# Fitting a nanobody to a DUF2218 domain-containing protein

How does a binder meet a surface where oily and polar groups sit side by side? The target here, a DUF2218 domain-containing protein from Pseudomonadaceae, offers aromatic rings, prolines and aliphatic side chains interspersed with histidines and charged residues. Covering nonpolar surface releases ordered water, but burying a polar group without a partner has a cost. The binder is a nanobody of 125 residues.

Target sequence: MYQSRASVSTPNAERLIKRLSNHWRHKFPVQLSPEGADIELPIGTCSLHNTQGGLQVTLKASEDEQLQRMQTVVADHLQRMGNDEALAFDWQP

Starting nanobody: QVQLVESGGGSVQAGGSLRLSCAASGQTDSIIGMGWFRQAPGKEREGVAALWVMFRVTYYADSVKGRFTVSLDNAKNTVYLQMNSLKPEDTALYYCAAMVRWKGDPLKVSAEDYWGQGTQVTVSA

Backbone model:
Amino acid sequence: MYQSRASVSTPNAERLIKRLSNHWRHKFPVQLSPEGADIELPIGTCSLHNTQGGLQVTLKASEDEQLQRMQTVVADHLQRMGNDEALAFDWQP
Amino acid sequence: QVQLVESGGGSVQAGGSLRLSCAASGQTDSIIGMGWFRQAPGKEREGVAALWVMFRVTYYADSVKGRFTVSLDNAKNTVYLQMNSLKPEDTALYYCAAMVRWKGDPLKVSAEDYWGQGTQVTVSA
């Protein structure tokens, strides 16, 4: 099992979580909670957590190539949900 | 609604090759995966090859690995199945499927999938 995390500095974590979850909920299982969302994707899982002043993203996959693919797809989608806000993803194990 | 039209079936000798095509139309934005299934006489429909569109990850039944390749042309909303080194056991009606909801096994038959009418593949000894 491969895992990566990114802590994204943003004042808009709640909005980002809500917009991404709404975008994907009719295609993939999404479990919402007051402070985050858990999303089952075809190649792994994506967990979003609203932190004070930021968004923590945790990705898990069974293969490293799938994890890298998820990093790209999830970051791209979150950036679109953020409109003009520049988001920086520093993926860590 | 999604509509699927398969083509490319036919008869071929063992060891030969065929390439199947499936064009999707309608609400194609809803498609998260596409795949190929087959049904031989007297058998249940089985998954052959599939891919998740957004993630471009492919899956194959063990019986076809190394011989079949599934691919997608996003611009044409068309999925292909390149079938090489064909065997008489590959004789079946081949169906294209479009997946609009997540399922754990992309090669599993699901009532929520959209289906084409099928194209016949016959492989002679």

Every structure and every effect on binding described here is computed by a predictive model, and none is measured. Residues are numbered sequentially along each chain, without an antibody numbering scheme.

In the starting model, the nanobody's CDR1 loop meets target Lys27 through Asp29 and Ile32. In CDR2, Met54 lies among helical side chains of the target, while Trp52, Phe55 and Val57 cover the stretch from target Leu41 to Ile43. CDR3 places Trp102 beside the target loop containing Lys27, Phe28 and Pro29. Each step edits the nanobody and is compared with the best design so far.

## Step 1: M54E/V100T/W102Y

Together, M54E/V100T/W102Y are predicted to favor binding strongly. Met54 lies against target Trp24, Phe28, Val73 and His77; Glu54 still touches Trp24 and forms hydrogen bonds to His23, Trp24 and His77, whose rings can donate to a carboxylate. Tyr102 keeps the tryptophan's backbone hydrogen bond with target Lys27 and its contact with Phe28 and Pro42, but gives up Pro29 and Glu40. Thr100, like valine, stays at the margin, and nanobody Phe55 gains contact with target Phe28.

This comparison cannot divide the credit among the edits. All three are carried forward.

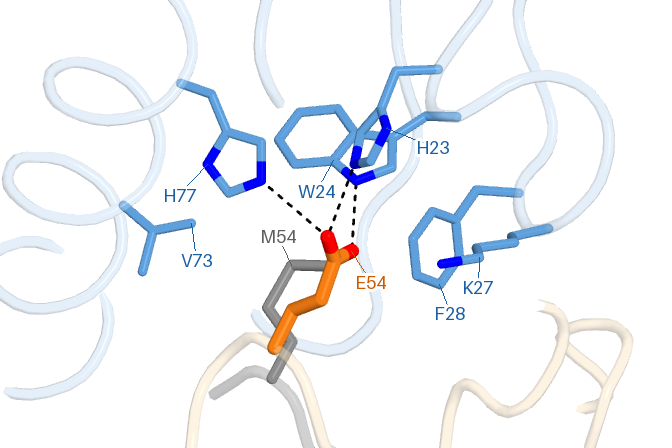
M54E with target His23, Trp24, Phe28, Val73 and His77, showing the old side chain in gray, the new one in orange and target residues in blue. Dashes in these pictures mark polar contacts in a single prediction; the text counts only contacts that most of the models share.

## Step 2: R101K

The R101K mutation is predicted to compromise affinity. Arg101 in CDR3 only grazes target His26 and Lys27, and lysine makes no lasting contact. Nanobody Glu54 gains a salt bridge with target Lys27, but Asp29 and Tyr102 lose their backbone hydrogen bonds to it. Keeping the positive charge is apparently not enough to keep the neighbors in place, so Arg101 stays.

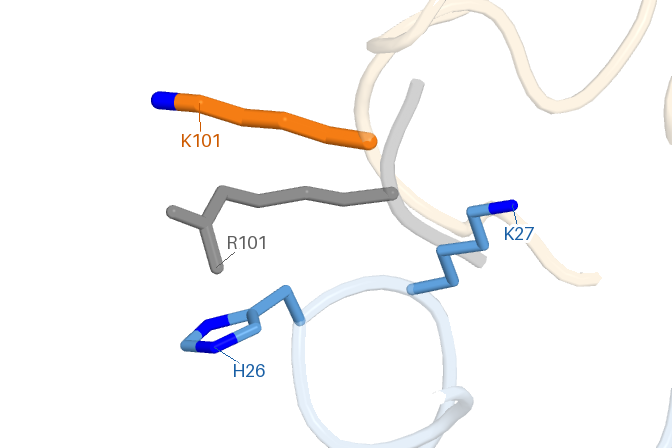
R101K beside target His26 and Lys27.

## Step 3: I32W/E54L/V57T

The I32W/E54L/V57T substitutions are predicted to reduce affinity sharply. The model cannot place this variant reliably, so there are no new contacts to read. Tryptophan adds bulk where Ile32 meets target Lys27 and Phe28, leucine cannot form Glu54's hydrogen bonds, and threonine adds a hydroxyl where Val57 meets target Ile43. Any of these could contribute, and none is kept.

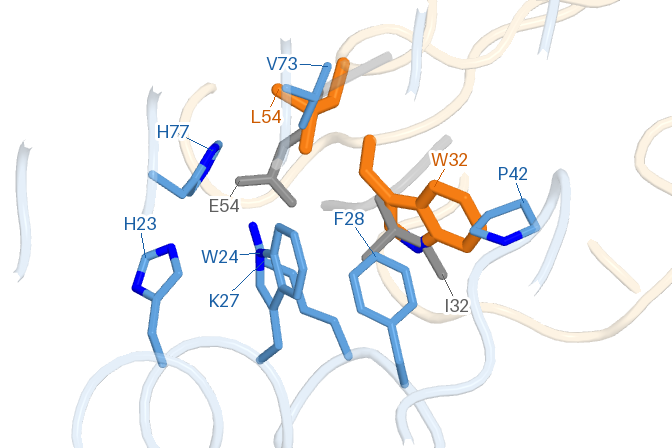
E54L and I32W with target Trp24, Lys27, Phe28 and His77.

## Step 4: E54L/F55I/R101V

With E54L/F55I/R101V, the nanobody is expected to bind much more loosely. No trustworthy complex emerges. Besides removing the carboxylate at 54 and shortening residue 101, the edits remove the Phe55 ring, which touches target Trp24, Phe28, Leu41, Pro42, Ile43 and Val73. A smaller, branched isoleucine may be unable to span that patch, though its effect is not isolated. The design is set aside.

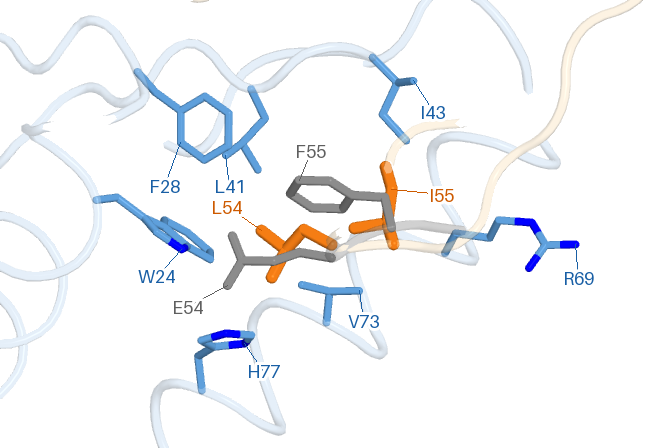
F55I and E54L with target Trp24, Phe28, Leu41, Ile43, Val73 and His77.

## Step 5: E54P

For the E54P variant, binding is expected to decrease steeply relative to the best design so far. Its position on the target is uncertain. Proline cannot reproduce the hydrogen bonds to target His23, Trp24 and His77, and it lacks the reach of either glutamate or methionine. Its ring also restricts the backbone and may distort CDR2. Glu54 is retained.

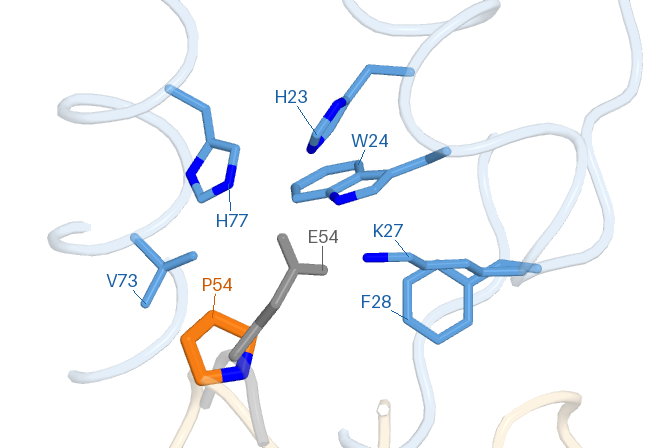
E54P near target His23, Trp24 and His77.

## Step 6: Y102W

The predicted affinity of the Y102W variant comes out far behind. Tyr102 touches target Phe28 and Pro42 and shares a backbone hydrogen bond with Lys27; tryptophan keeps only Pro42. Nanobody Asp29 also loses its bond to Lys27, and Ile32 loses Phe28. The larger ring seems to sit less well here. Since this edit reverses part of step 1, it suggests that tyrosine contributes to that gain. Tyr102 stays.

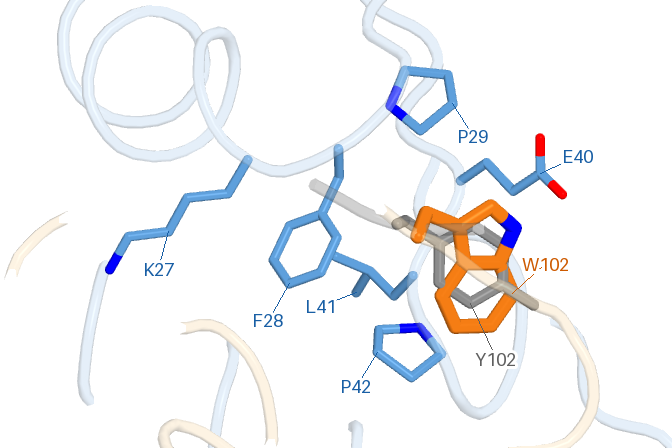
Y102W with target Lys27, Phe28, Pro29 and Pro42.

## Step 7: S30R

S30R, in CDR1, is predicted to disfavor binding. Ser30 only brushes target Lys27, and arginine finds no stable partner. A positive charge near a lysine could be unwelcome, but the contacts alone do not explain the result. Ser30 is kept.

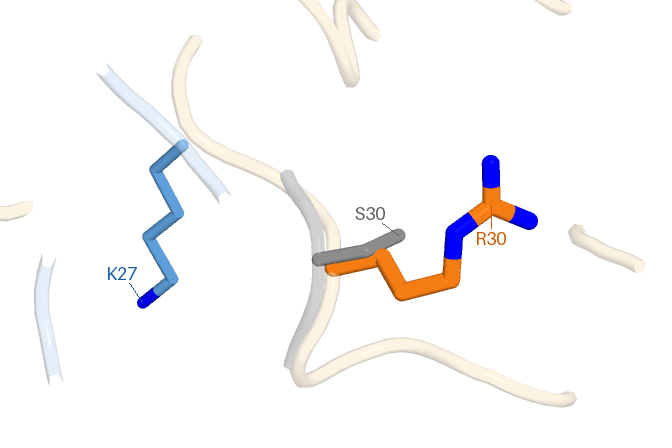
S30R near target Lys27.

## Step 8: I32V/E54R/T100D

The I32V/E54R/T100D mutations are predicted to compromise affinity severely. The model gives no dependable arrangement of the two proteins. Arginine replaces a hydrogen-bond acceptor with a bulky, positive donor near target His23, Trp24 and His77, a plausible mismatch. However, valine also trims the side chain facing target Lys27 and Phe28, and Asp100 adds a charge at the rim, so the cause remains open. The variant is dropped.

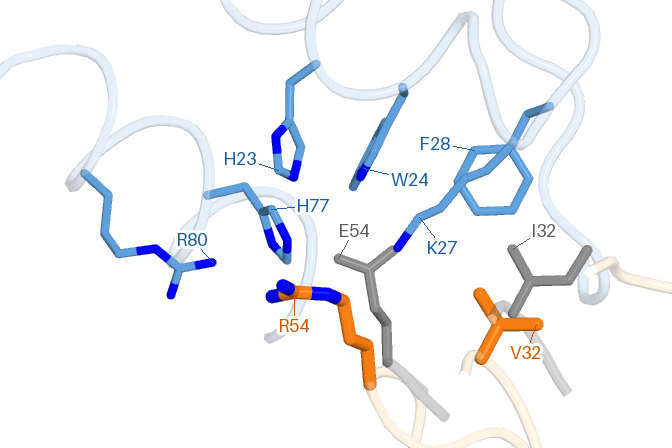
E54R and I32V with target Trp24, Lys27, Phe28, His77 and Arg80.

## Step 9: S30I/I32M/R101T

The S30I/I32M/R101T substitutions are predicted to reduce affinity greatly. All three positions face target Lys27, with Ile32 also reaching Phe28 and Arg101 skimming His26. Reshaping them together may disturb how CDR1 and CDR3 meet this loop, but with no credible complex to inspect, that is conjecture. The best design so far is unchanged.

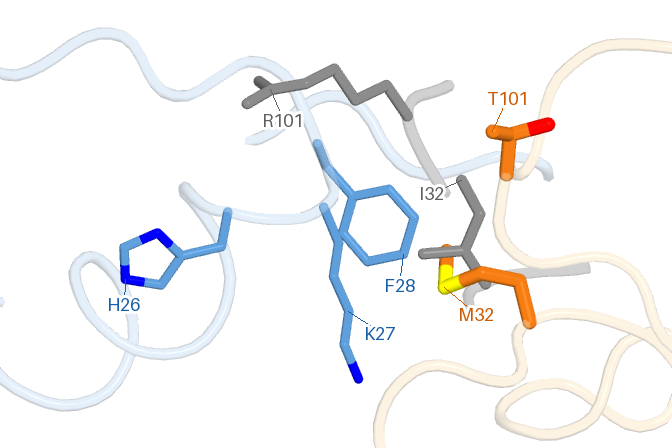
I32M and R101T beside target His26, Lys27 and Phe28.

## Step 10: Y59T/T100A/Y102D

With Y59T/T100A/Y102D, the nanobody is expected to bind more loosely. Positions 59 and 100 lose their faint contacts, with target Ile43 and Gln66 and with His26 and Lys27, respectively. Asp102 keeps Pro42 but loses Phe28 and the backbone bond to Lys27, and nanobody Asp29 lets go of Lys27 too.

Nanobody Glu54 gains a salt bridge with Lys27, and Val57 reaches target Arg69. As in step 2, the salt bridge does not appear to make up for the lost backbone bonds. These edits are not kept.

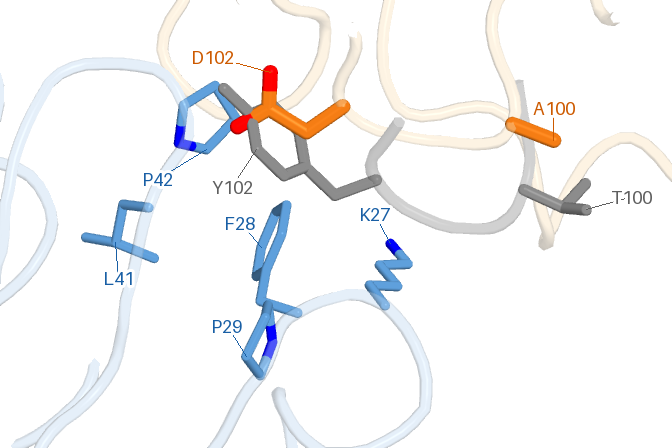
Y102D and T100A with target Lys27, Phe28, Pro29 and Pro42.

## Step 11: R101F

For the R101F variant, binding is expected to increase greatly relative to the best design so far. Where arginine merely skims target His26 and Lys27, phenylalanine rests along His26, Lys27, Phe28 and Pro29. A flat, uncharged ring suits such a surface, since it can cover aromatic rings, a proline and the hydrocarbon part of a lysine. Neighboring Tyr102 now reaches target Glu40 as well.

Meanwhile, nanobody Glu54 loses His23 and Trp24, keeping only its hydrogen bond to His77. The new nonpolar contact seems to outweigh that loss, and Phe101 is carried forward.

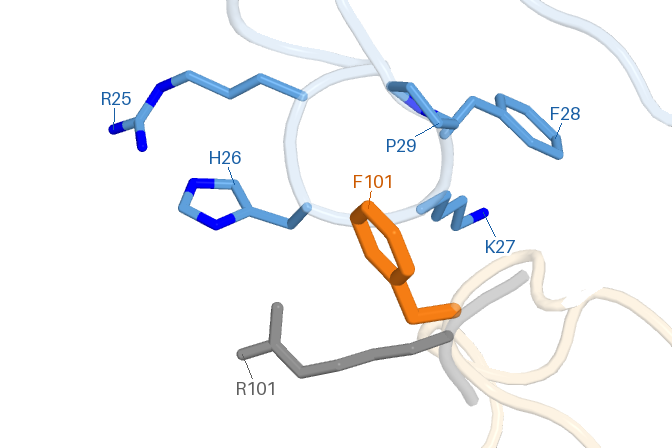
R101F along target His26, Lys27, Phe28 and Pro29.

## Step 12: S30V/F101W

The predicted affinity of the S30V/F101W variant falls far behind. Trp101 covers the same target residues as phenylalanine, and Val30 touches Lys27 as lightly as serine does. Nanobody Tyr102 loses target Pro29, while Glu54 regains its bonds to His23 and Trp24, and Phe55 reaches Trp24. The larger ring may crowd its neighbor, but these shifts do not readily explain so large a drop, and either edit could be responsible. Neither is kept.

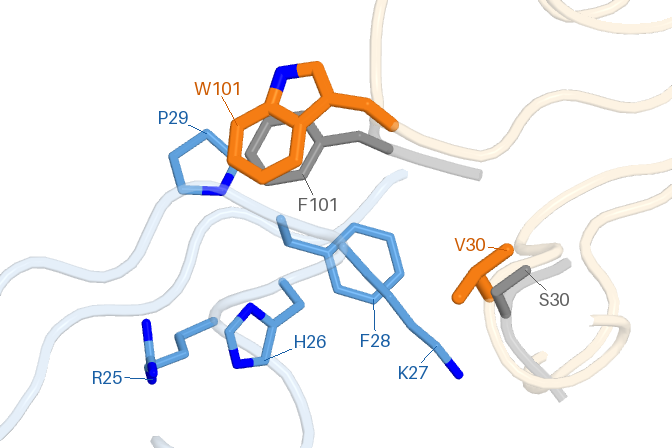
F101W and S30V with target His26, Lys27, Phe28 and Pro29.

## Step 13: S30T/F55Y

Together, S30T/F55Y are predicted to disfavor binding strongly. Thr30 remains peripheral. Tyr55 preserves the contacts with target Pro42, Ile43 and Val73 and the backbone hydrogen bond to Arg69, but loses Leu41. Next door, Glu54 trades its bond to target His77 for contact with Val73. A hydroxyl may fit poorly in this oily patch, although S30T cannot be excluded as a cause. Ser30 and Phe55 remain.

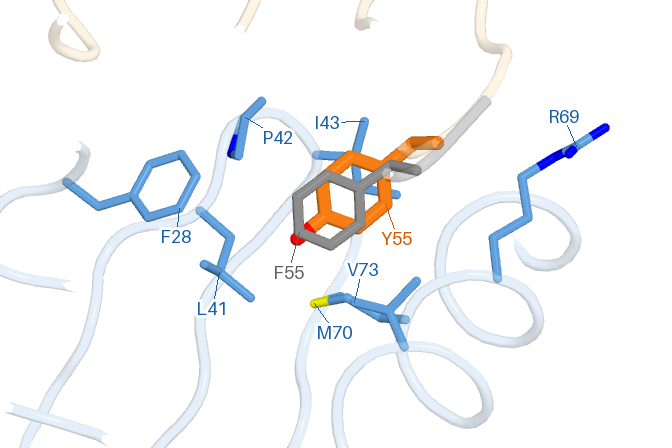
F55Y among target Leu41, Pro42, Ile43, Arg69 and Val73.

## Step 14: F101N

The F101N mutation is predicted to compromise affinity heavily. Small, polar asparagine keeps none of the ring's contacts from target His26 to Pro29. Nanobody Tyr102 also loses Pro29, Glu40 and its backbone bond with Lys27, which suggests that Phe101 helps position it. Glu54 recovers His23 and Trp24, apparently without compensating. Phe101 stays.

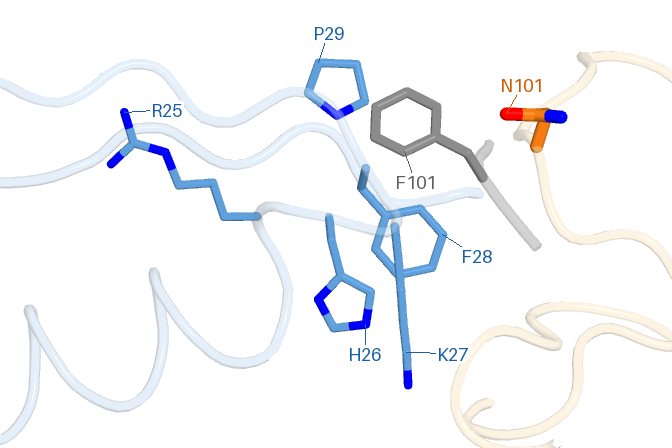
F101N beside target His26, Lys27, Phe28 and Pro29.

## Step 15: F101N/Y102F

The F101N/Y102F substitutions are predicted to reduce affinity sharply. Asn101 again makes no stable contact. Phe102 retains target Phe28 and Pro42 but lacks tyrosine's contacts with Pro29 and Glu40 and its backbone bond with Lys27. Nanobody Asp29 loses its Lys27 bond too, while Glu54 bonds to His23 and Trp24 and Phe55 gains Phe28.

F101N alone produces the same losses at 102, so this step says little about the tyrosine hydroxyl. The pair is set aside.

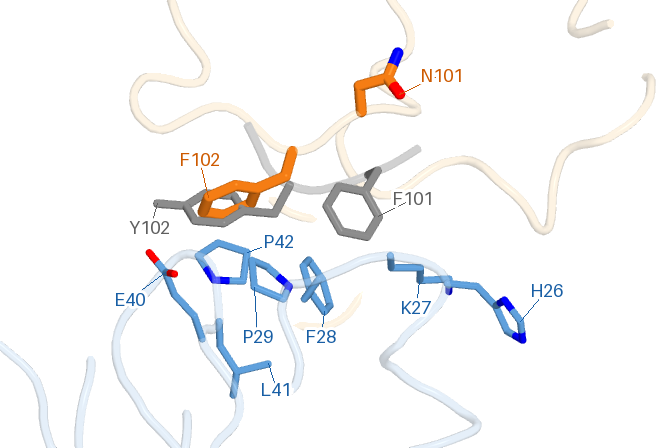
Y102F and F101N with target Lys27, Phe28, Pro29, Glu40 and Pro42.

## Step 16: Y102W

With Y102W, now beside Phe101, the nanobody is expected to bind much more loosely. This time tryptophan keeps the backbone bond with target Lys27 and touches Phe28, Glu40 and Pro42, exchanging Pro29 for Leu41. Nanobody Phe55 loses Pro42 and gains Phe28, and Glu54 bonds to Trp24.

The contacts hardly account for the size of the drop. Still, tyrosine is preferred in both backgrounds, perhaps because its smaller ring fits better, and it is retained.

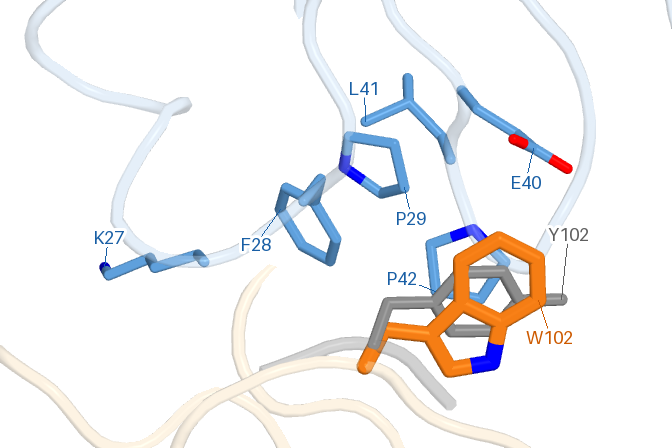
Y102W with target Phe28, Pro29, Glu40, Leu41 and Pro42.

## Step 17: I32V/E54M

For the I32V/E54M variant, binding is expected to increase relative to the best design so far. Val32 keeps isoleucine's contacts with target Lys27 and Phe28. Glu54, left with only its bond to His77, gives way to the original methionine, which nestles against Trp24, Phe28, Val73 and His77.

With Phe101 present, a flexible nonpolar chain may suit this pocket better than a carboxylate with few partners, though the two edits are not tested separately. Both are carried forward.

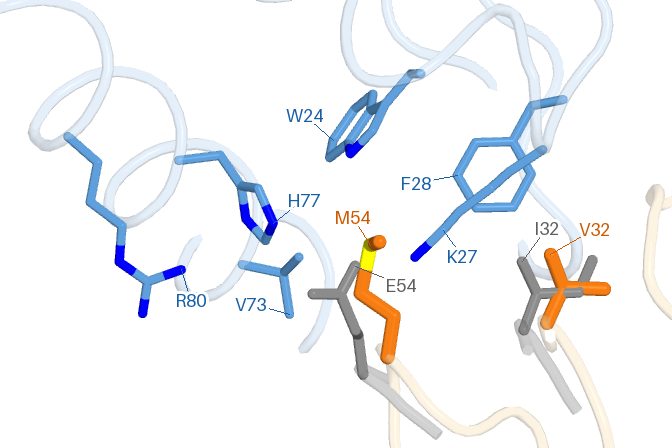
E54M and I32V with target Trp24, Lys27, Phe28, Val73 and His77.

## The resulting design

The design from step 17 is the best overall. It differs from the start by I32V/V100T/R101F/W102Y, its interface is modelled with confidence, and its predicted binding is far stronger.

Final nanobody: QVQLVESGGGSVQAGGSLRLSCAASGQTDSIVGMGWFRQAPGKEREGVAALWVMFRVTYYADSVKGRFTVSLDNAKNTVYLQMNSLKPEDTALYYCAAMTFYKGDPLKVSAEDYWGQGTQVTVSA

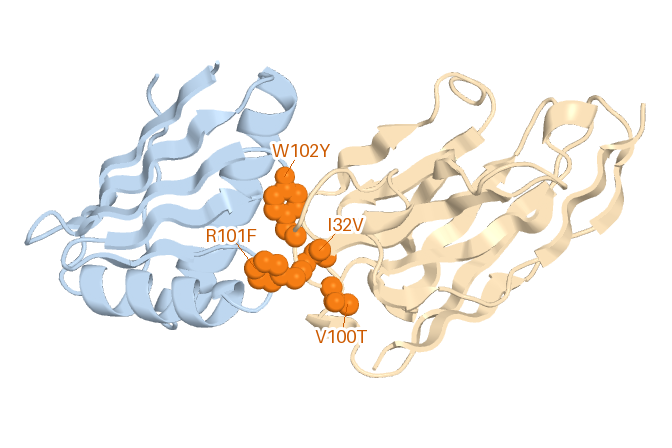
The whole final complex, with the target in pale blue, the nanobody in pale orange and the side chains that differ from the start as orange spheres.

## What this target wants from a binder

The predictions favor aromatic cover for the target loop from His26 to Pro29. The clearest preferences are phenylalanine at nanobody position 101, over arginine or asparagine, and tyrosine at 102, over tryptophan. The best models also keep the backbone hydrogen bonds from nanobody residues 29 and 102 to target Lys27, with a modest aliphatic side chain at 32 against Lys27 and Phe28.

In CDR2, the favored design places Phe55 against target Leu41, Pro42, Ile43 and Val73, flanked by Trp52 and Val57, although these positions are never varied alone. Position 54 appears to need a long, flexible side chain: glutamate can pair with the target's polar rings, while methionine fills the nonpolar pocket in the final design.

The predictions argue against proline at 54, arginine at 30, lysine or asparagine at 101 and tryptophan at 102. Leucine or arginine at 54, isoleucine or tyrosine at 55 and tryptophan at 101 occur only in disfavored combinations, so they deserve caution. Throughout, the predictions favor a close fit along the Lys27 loop over added bulk or a salt bridge gained at the expense of backbone hydrogen bonds.